Mutations in an antibody Fv directed at a Lysobacter DUF952 domain-containing protein

Target, the DUF952 domain-containing protein from Lysobacter: MDNLFRVISAAELALATASGLVPRCPSDERSNCVHLNHRIDVETVANLYFTPDEAPVVLEIRRSDIEEGLAFAPPTEGKPFGQVTLARPNILLTSVVAVHPLDVVQFNSLPTFKFAAGA

Starting Fv, with heavy (HC) and light (LC) chains each numbered sequentially: VH: QVQLQESGPGLVKPSETLSLTCTVSGGSIKYYAWSWIRQPPGKGLEWIGYILDEENTSYNPSLKSRVTISVDTAKNQFSLNLNSVTAADTAVYYCARVPYGVFRGGPVLRGMDVWGQGTPVTVSS VL: DIVMTQSPLSLPVTPGEPASMSCRSSQSLLDDDGLSYLDWYLQKPGQSPQLLIYLASIQYSGVSDRFSGSGSGTNFTLKISRVEAEDVGVYYCMQALQDPSTFGPGTKVDIK

Predicted complex (target, then binder):
């Protein structure tokens, strides 16, 4: 049973620390669910949606806290990564088992995130 | 909050060079692409070009021979130079920030998310 | 150059009701990365443009969820679920697939 992941900005992490809840993103609001990622997709998601000045981190979510309400879908034409949704309004910060860093390296002259944690 | 402010002369004589500067405040110029757009009086928007860095620029082909976009990271500014102007270059000029992601080693532009307020430029004798 | 067209060019609206407008491109805006490179902007009277939607359907941060974008390839739609008086202005679509990026002519939204 593999844990699931979510990339958030440093600003979002600060909000989570203050509220005790992982903040909802606009996609969560539109679909009334929480979006998560498989470990293998974390790097793709970080690179598509974040910039280095947002200083994103990766939340690791305890699978056992969120098993009920999970749904999985394959990549689609507009989302080149596997889809994971959770049918609930929020995730408690206490369900976060780790906050992992993202490294920034230069690749093709572009600042690029690398995710090395886990194995 | 990131804010962009255009500056430069409002009146330029024909055949001269239009030079505009966009100052970025409340954020870093690094890690974004930077664009210039113009709007002639009573007309729609025309893309001029953008810059990722000194090695990565893209210009509207209709302006390419006359236009240069450059960045000054030390001043947190980027600029537009448009040579040999005519009355057809009369417009409001906007600067804009373009966030981008990376996919398969290339940039994915995510729209022009922050715009300056615009600066009117008239080309007249 | 990719030619962008928009319809209607003028859209009278009543506050509280839904509104919809369309954008067409002369070539597909769908890239082999699976993304459609179409943005929507609103220019309110006397203001600079503001981003509403990028990559056809992704709502920009802080934009009201009353705005939604859909479509792929050559046909795109912007919807306002409940029009408010502050939504008045000109709505531009723009393609960002191919240089030069090109704007549509705009849809002017006014209160009826």
């Amino acid at each position: 049973m593999d844990n699931l992941f979510r990339v958030i900005s440093a600003a979002e992490l600060a909000l989570a620390t203050a509220s005790g809840l992982v903040p909802r993103c606009p996609s969560d609001e539109r679909s009334n669910c929480v979006h998560l990622n498989h470990r293998i997709d974390v790097e793709t998601v970080a690179n598509l949606y974040f910039t280095p000045d947002e200083a994103p981190v990766v939340l690791e979510i305890r699978r056992s806290d969120i098993e009920e309400g999970l749904a999985f879908a394959p990549p689609t034409e507009g989302k080149p990564f596997g889809q994971v949704t959770l049918a609930r309004p929020n995730i408690l910060l206490t369900s976060v088992v780790a906050v992992h860093p993202l490294d920034v390296v230069q690749f093709n002259s572009l600042p690029t995130f690398k995710f090395a944690a886990g194995a | 909050q990131v804010q962009l402010q255009e500056s430069g002369p409002g009146l330029v004589k024909p055949s001269e060079t239009l030079s505009l500067t966009c100052t970025v405040s409340g954020g870093s110029i690094k890690y974004y692409a930077w664009s210039w757009i113009r709007q002639p009086p009573g007309k729609g928007l025309e893309w001029i070009g953008y810059i990722l860095d000194e090695e990565n620029t893209s210009y509207n082909p209709s302006l390419k021979s006359r236009v240069t976009i450059s960045v000054d990271t030390a001043k947190n500014q980027f600029s537009l130079n448009l040579n040999s102007v005519t009355a057809a270059d009369t417009a409001v000029y906007y600067c804009a920030r373009v966030p981008y992601g990376v996919f398969r080693g290339g940039p994915v532009l995510r729209g022009m998310d922050v715009w300056g307020q615009g600066t009117p430029v008239t080309v007249s004798s | 150059d990719i030619v962008m067209t928009q319809s209607p060019l003028s859209l009278p609206v009543t506050p509280g009701e839904p509104a919809s407008m369309s954008c067409r491109s002369s070539q597909s805006l769908l890239d082999d990365d699976g993304l459609s490179y179409l943005d929507w902007y609103l220019q309110k009277p006397g203001q600079s443009p503001q981003l509403l939607i990028y990559l056809a359907s992704i709502q920009y941060s802080g934009v009201s969820d009353r705005f939604s974008g859909s479509g792929s390839g050559t046909n795109f739609t912007l919807k306002i679920s409940r029009v408010e008086a502050e939504d008045v202005g000109v709505y531009y679509c723009m393609q960002a697939l191919q240089d030069p990026s090109t704007f549509g002519p705009g849809t002017k939204v006014d209160i009826k």

All structures and binding outcomes here are computational predictions, not measurements.

1. With isoleucine in place of HC Tyr100 in CDR-H3, predicted affinity decreases. Either side chain rests against target Leu110, but the pose shifts. HC Arg97 gains a salt bridge to target Asp53, while hydrogen bonds to target Thr51 and Asn47 disappear, so the aromatic ring may help position the loop.

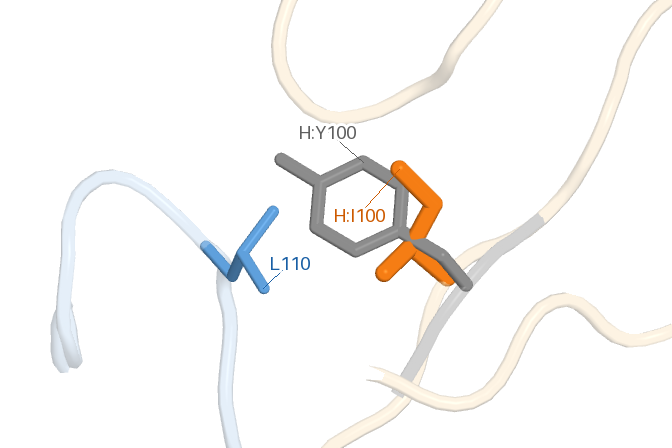
Isoleucine (orange) in place of HC Tyr100 (gray) beside target Leu110 (blue), with the old binder overlaid on the new pose. In every panel, a dashed line is a polar contact in that particular model; some don't hold up in repeat predictions, and the text doesn't count them.

2. Leucine in place of HC Val102 in CDR-H3 is predicted to be damaging, and the starting design remains the current lead. Leucine keeps the backbone hydrogen bond to target Asn47 and extends the packing from target Leu110 to Asn47 and Thr112. HC Tyr32, however, loses its hydrogen bond to target Thr51, which may offset the added contact.

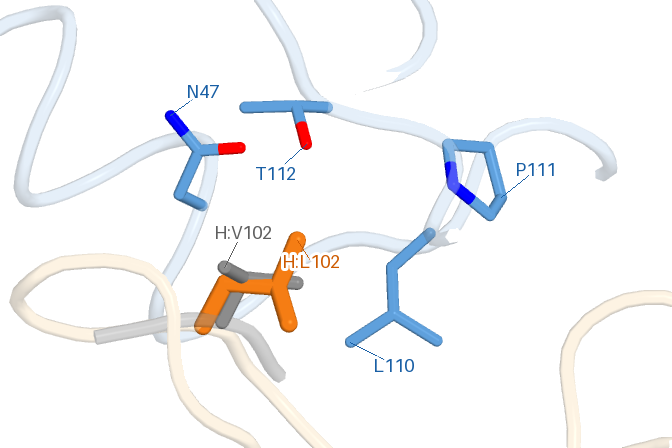
Leucine in place of HC Val102, with target Asn47, Leu110, Pro111 and Thr112.

3. Methionine in place of HC Gly101 in CDR-H3 strengthens the modelled interaction, and this variant becomes the current lead. Glycine only grazes target Asn47 and Leu48, whereas methionine nestles among Asn47, Pro52, Pro111, Thr112 and Phe113. Its flexible, nonpolar side chain probably fills space that glycine leaves empty. The pose shifts, and the HC Val102 backbone switches its hydrogen bond from target Asn47 to Pro111.

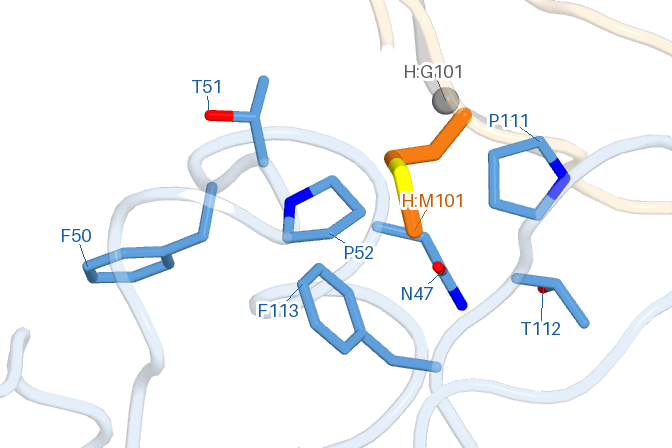
Methionine in place of HC Gly101 among target Asn47, Pro52 and Pro111 to Phe113, with the old binder overlaid on the new pose.

4. Three CDR-H3 mutations, isoleucine in place of HC Tyr100, arginine in place of HC Val102 and lysine in place of HC Arg110, leave predicted affinity about the same and are not carried forward. Packing by these positions on target Pro111, Tyr49 and Phe50 is lost. New contacts from HC Tyr31 to target Val104 and Gln106, and from HC Tyr32 to the target Asp53 backbone, may compensate.

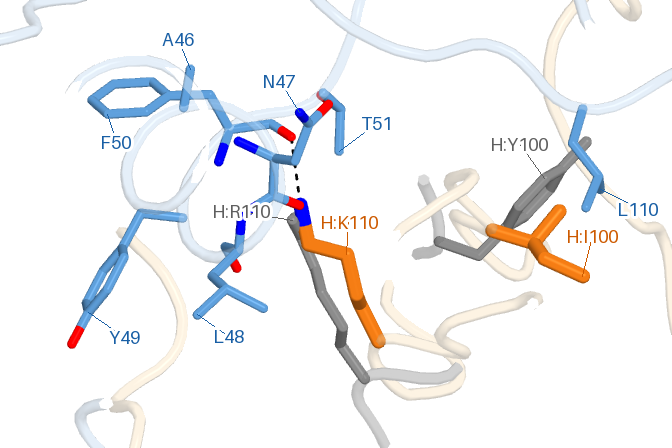
Lysine in place of HC Arg110 and isoleucine in place of HC Tyr100, with target Ala46 to Thr51 and Leu110.

5. This variant has serine in place of HC Tyr32 (CDR-H1), phenylalanine in place of HC Arg110 and tryptophan in place of LC Leu35 (CDR-L1). Predicted affinity decreases sharply, and no reliable pose emerges. In the current lead, the tyrosine hydrogen-bonds to target Thr51 and Asp53, the arginine to the backbone of target Asn47, Leu48 and Phe50, and the leucine touches target Leu48 and Pro80. Phenylalanine cannot supply arginine's hydrogen bonds, but the three effects are inseparable.

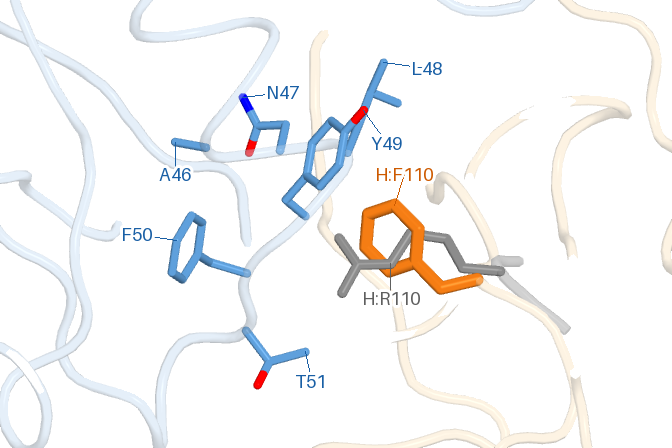
Phenylalanine in place of HC Arg110, overlaid on the earlier pose, with target Ala46 to Thr51.

6. Combining arginine in place of HC Tyr31 (CDR-H1), tyrosine in place of HC Arg110 and serine in place of LC Ile58 (CDR-L2) is predicted to be severely damaging. The variant cannot be placed with confidence, so its contacts are unknown. It removes side chains that lie against target Pro52 and Tyr49, along with the backbone-binding arginine, and any of these losses could contribute.

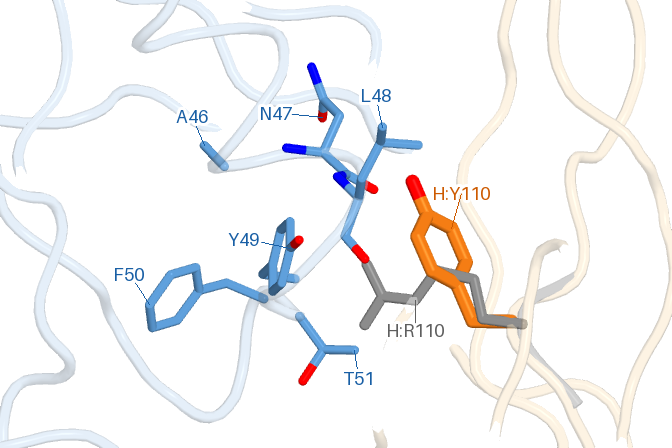
Tyrosine in place of HC Arg110, overlaid on the earlier pose, with target Ala46 to Thr51.

7. With lysine in place of HC Arg110 as the only mutation, the modelled interaction gets weaker. Lysine retains hydrogen bonds to the backbone of target Asn47 and Phe50, but loses the one to Leu48 and the packing along Leu48 to Phe50. Since the charge is unchanged, arginine's broad, flat guanidinium group appears to matter in this background.

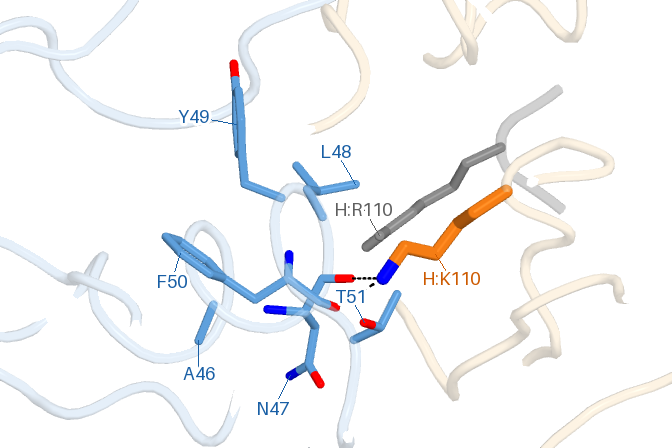
Lysine in place of HC Arg110, with target Ala46 to Thr51.

8. Predicted affinity decreases with arginine in place of HC Val102 alone. Contact with target Phe107 and Leu110 persists, as does backbone pairing with Pro111, but packing on Pro111 and the hydrogen bond to Thr112 are lost. Compact, branched valine may sit better against this strand.

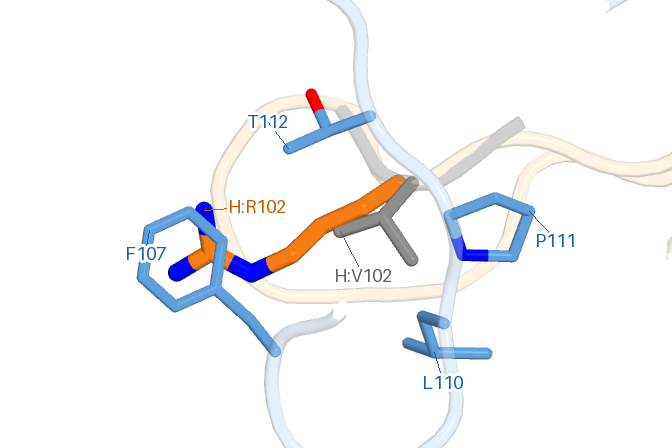
Arginine in place of HC Val102, with target Phe107 and Leu110 to Thr112.

9. Leucine in place of LC Asp33 in CDR-L1 makes the modelled interaction much weaker. The aspartate has no consistent target contact, and leucine only brushes target Pro80. The contacts do not explain so large a loss.

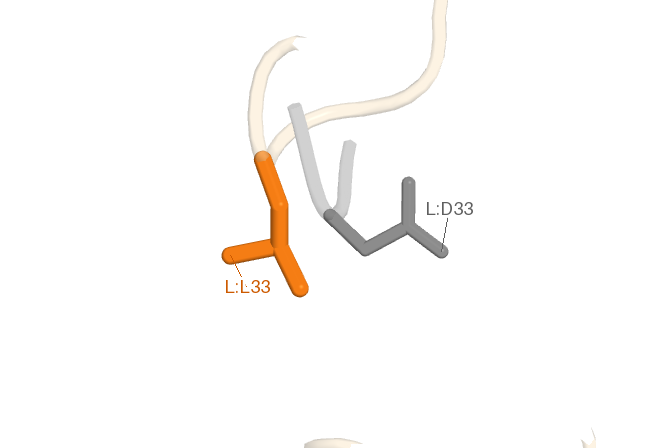
Leucine in place of LC Asp33, with the old binder overlaid on the new pose and no target residue near enough to draw.

10. With aspartate in place of HC Tyr31, glycine in place of HC Tyr32 and leucine in place of framework LC Tyr54, predicted affinity falls steeply. No trustworthy pose results. In the current lead, the HC tyrosines cover target Thr51 to Asp53, and LC Tyr54 hydrogen-bonds to the target Leu48 backbone. Losing all three rings plausibly strips away too much interface.

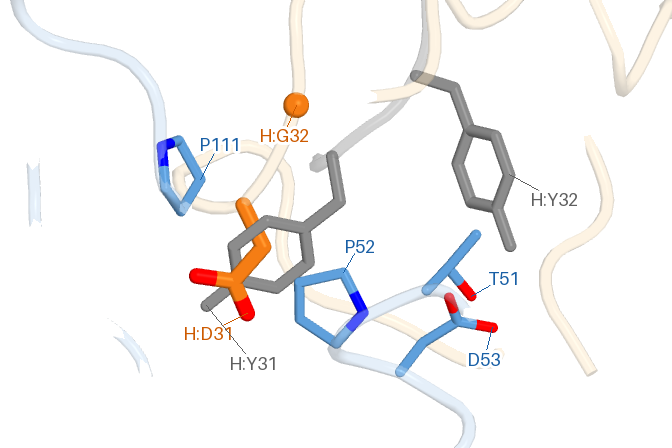
Aspartate in place of HC Tyr31 and glycine in place of HC Tyr32, with target Thr51 to Asp53 and Pro111.

11. A CDR-H3 variant with methionine in place of HC Tyr100, serine in place of HC Met101 and leucine in place of HC Phe103 is predicted to be damaging. Serine hydrogen-bonds to the target Asn47 backbone but gives up Pro52 and Pro111 to Phe113. HC position 100 also loses target Pro111, and HC position 103 loses target Leu48. Reduced nonpolar packing is a likely shared cause.

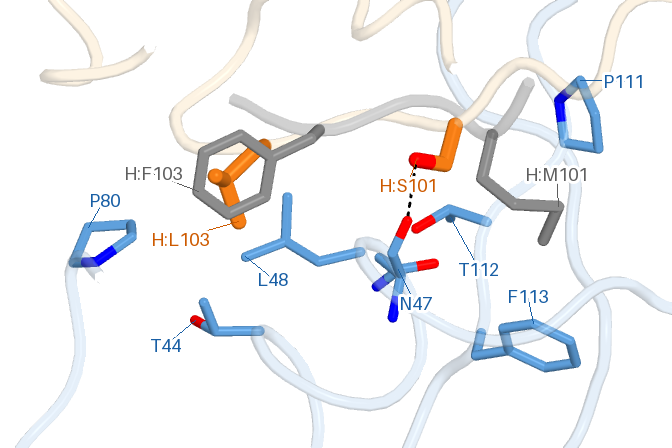
Serine in place of HC Met101 and leucine in place of HC Phe103, with target Thr44, Asn47, Leu48, Pro80 and Pro111 to Phe113.

12. Histidine in place of HC Tyr32 is predicted to be tolerated, with no clear gain, so the current lead keeps tyrosine. Tyrosine packs against and hydrogen-bonds to target Thr51 and Asp53, which the smaller ring hardly reaches. Those contacts may therefore contribute little on balance.

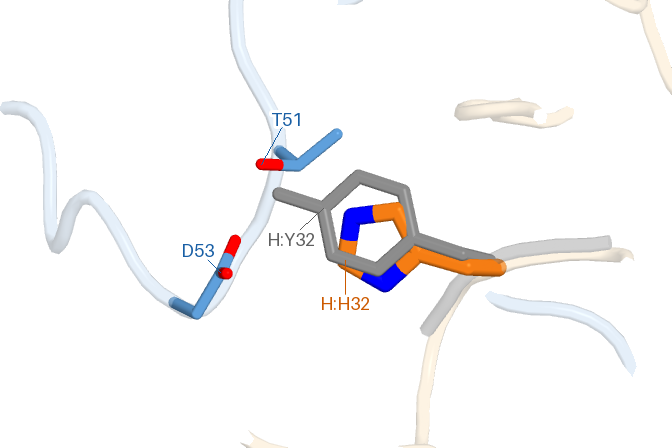
Histidine in place of HC Tyr32, with target Thr51 and Asp53.

13. Glutamine in place of HC Val102 weakens the modelled interaction. It adds a hydrogen bond to the target Phe107 backbone but, like arginine in variant 8, forfeits packing on Pro111 and the bond to Thr112. The new polar contact apparently does not repay these losses.

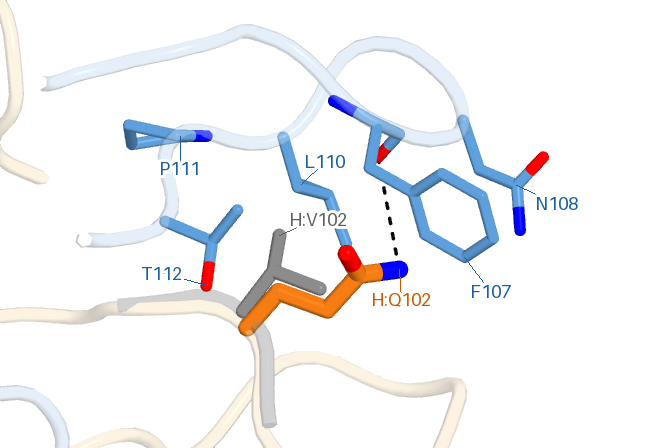
Glutamine in place of HC Val102, with target Phe107, Asn108 and Leu110 to Thr112.

14. With arginine in place of HC Val102, lysine in place of HC Arg110 and aspartate in place of LC Gln59 (CDR-L2), predicted affinity increases, and this variant becomes the current lead. Glutamine's hydrogen bond to target Arg30 gives way to a salt bridge, and the aspartate also touches target Pro26. HC Arg102 trades the backbone bond to target Thr112 for one to Asn47, while HC Lys110 holds the backbone of target Asn47 and Phe50. Each HC mutation is unfavorable alone, and variant 4, containing both, is neutral. The new charge pair is thus a plausible source of the gain, although no variant isolates it.

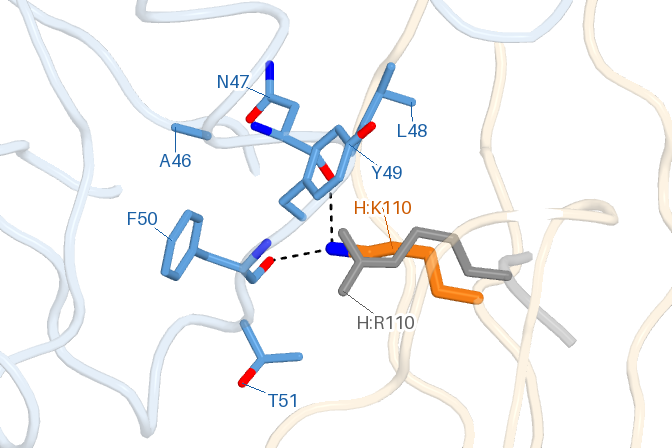
Lysine in place of HC Arg110, with target Ala46 to Thr51.

The best design overall is variant 14, which carries HC Met101, HC Arg102, HC Lys110 and LC Asp59. Its interface is confidently modelled, and its predicted binding is far stronger than that of the starting Fv.

Final sequence: VH: QVQLQESGPGLVKPSETLSLTCTVSGGSIKYYAWSWIRQPPGKGLEWIGYILDEENTSYNPSLKSRVTISVDTAKNQFSLNLNSVTAADTAVYYCARVPYMRFRGGPVLKGMDVWGQGTPVTVSS VL: DIVMTQSPLSLPVTPGEPASMSCRSSQSLLDDDGLSYLDWYLQKPGQSPQLLIYLASIDYSGVSDRFSGSGSGTNFTLKISRVEAEDVGVYYCMQALQDPSTFGPGTKVDIK

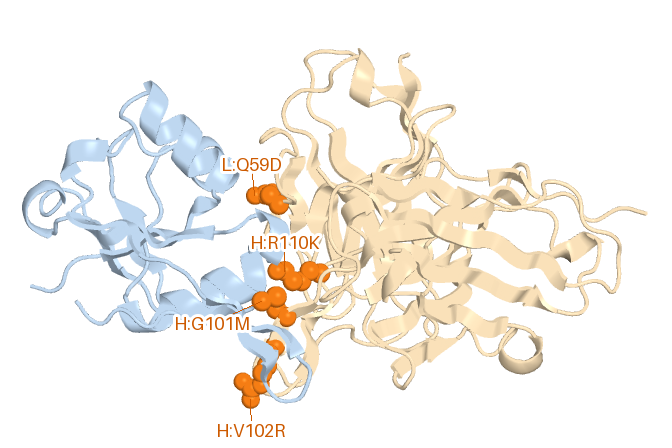
The final complex, with the target pale blue, the binder pale orange and side chains that differ from the start as orange spheres.

The predictions favor an interface centered on CDR-H3. The clearest gain comes from a long nonpolar side chain at HC 101, reaching target Pro52 and Pro111 to Phe113, with aromatic residues retained at HC 100 and HC 103. HC 110 appears to need a cationic hydrogen-bond donor for the target backbone between Asn47 and Phe50. Single mutations favor arginine there and valine at HC 102; lysine and arginine at those respective positions come out ahead only alongside an acidic LC 59 facing target Arg30.

The predictions also favor keeping LC Asp33, for reasons the contacts leave unclear, and accept tyrosine or histidine at HC 32. They disfavor leucine or glutamine at HC 102. Aromatic residues at HC 110 and joint removal of HC Tyr31, HC Tyr32 and LC Tyr54 also look best avoided, though that evidence comes only from combined mutations.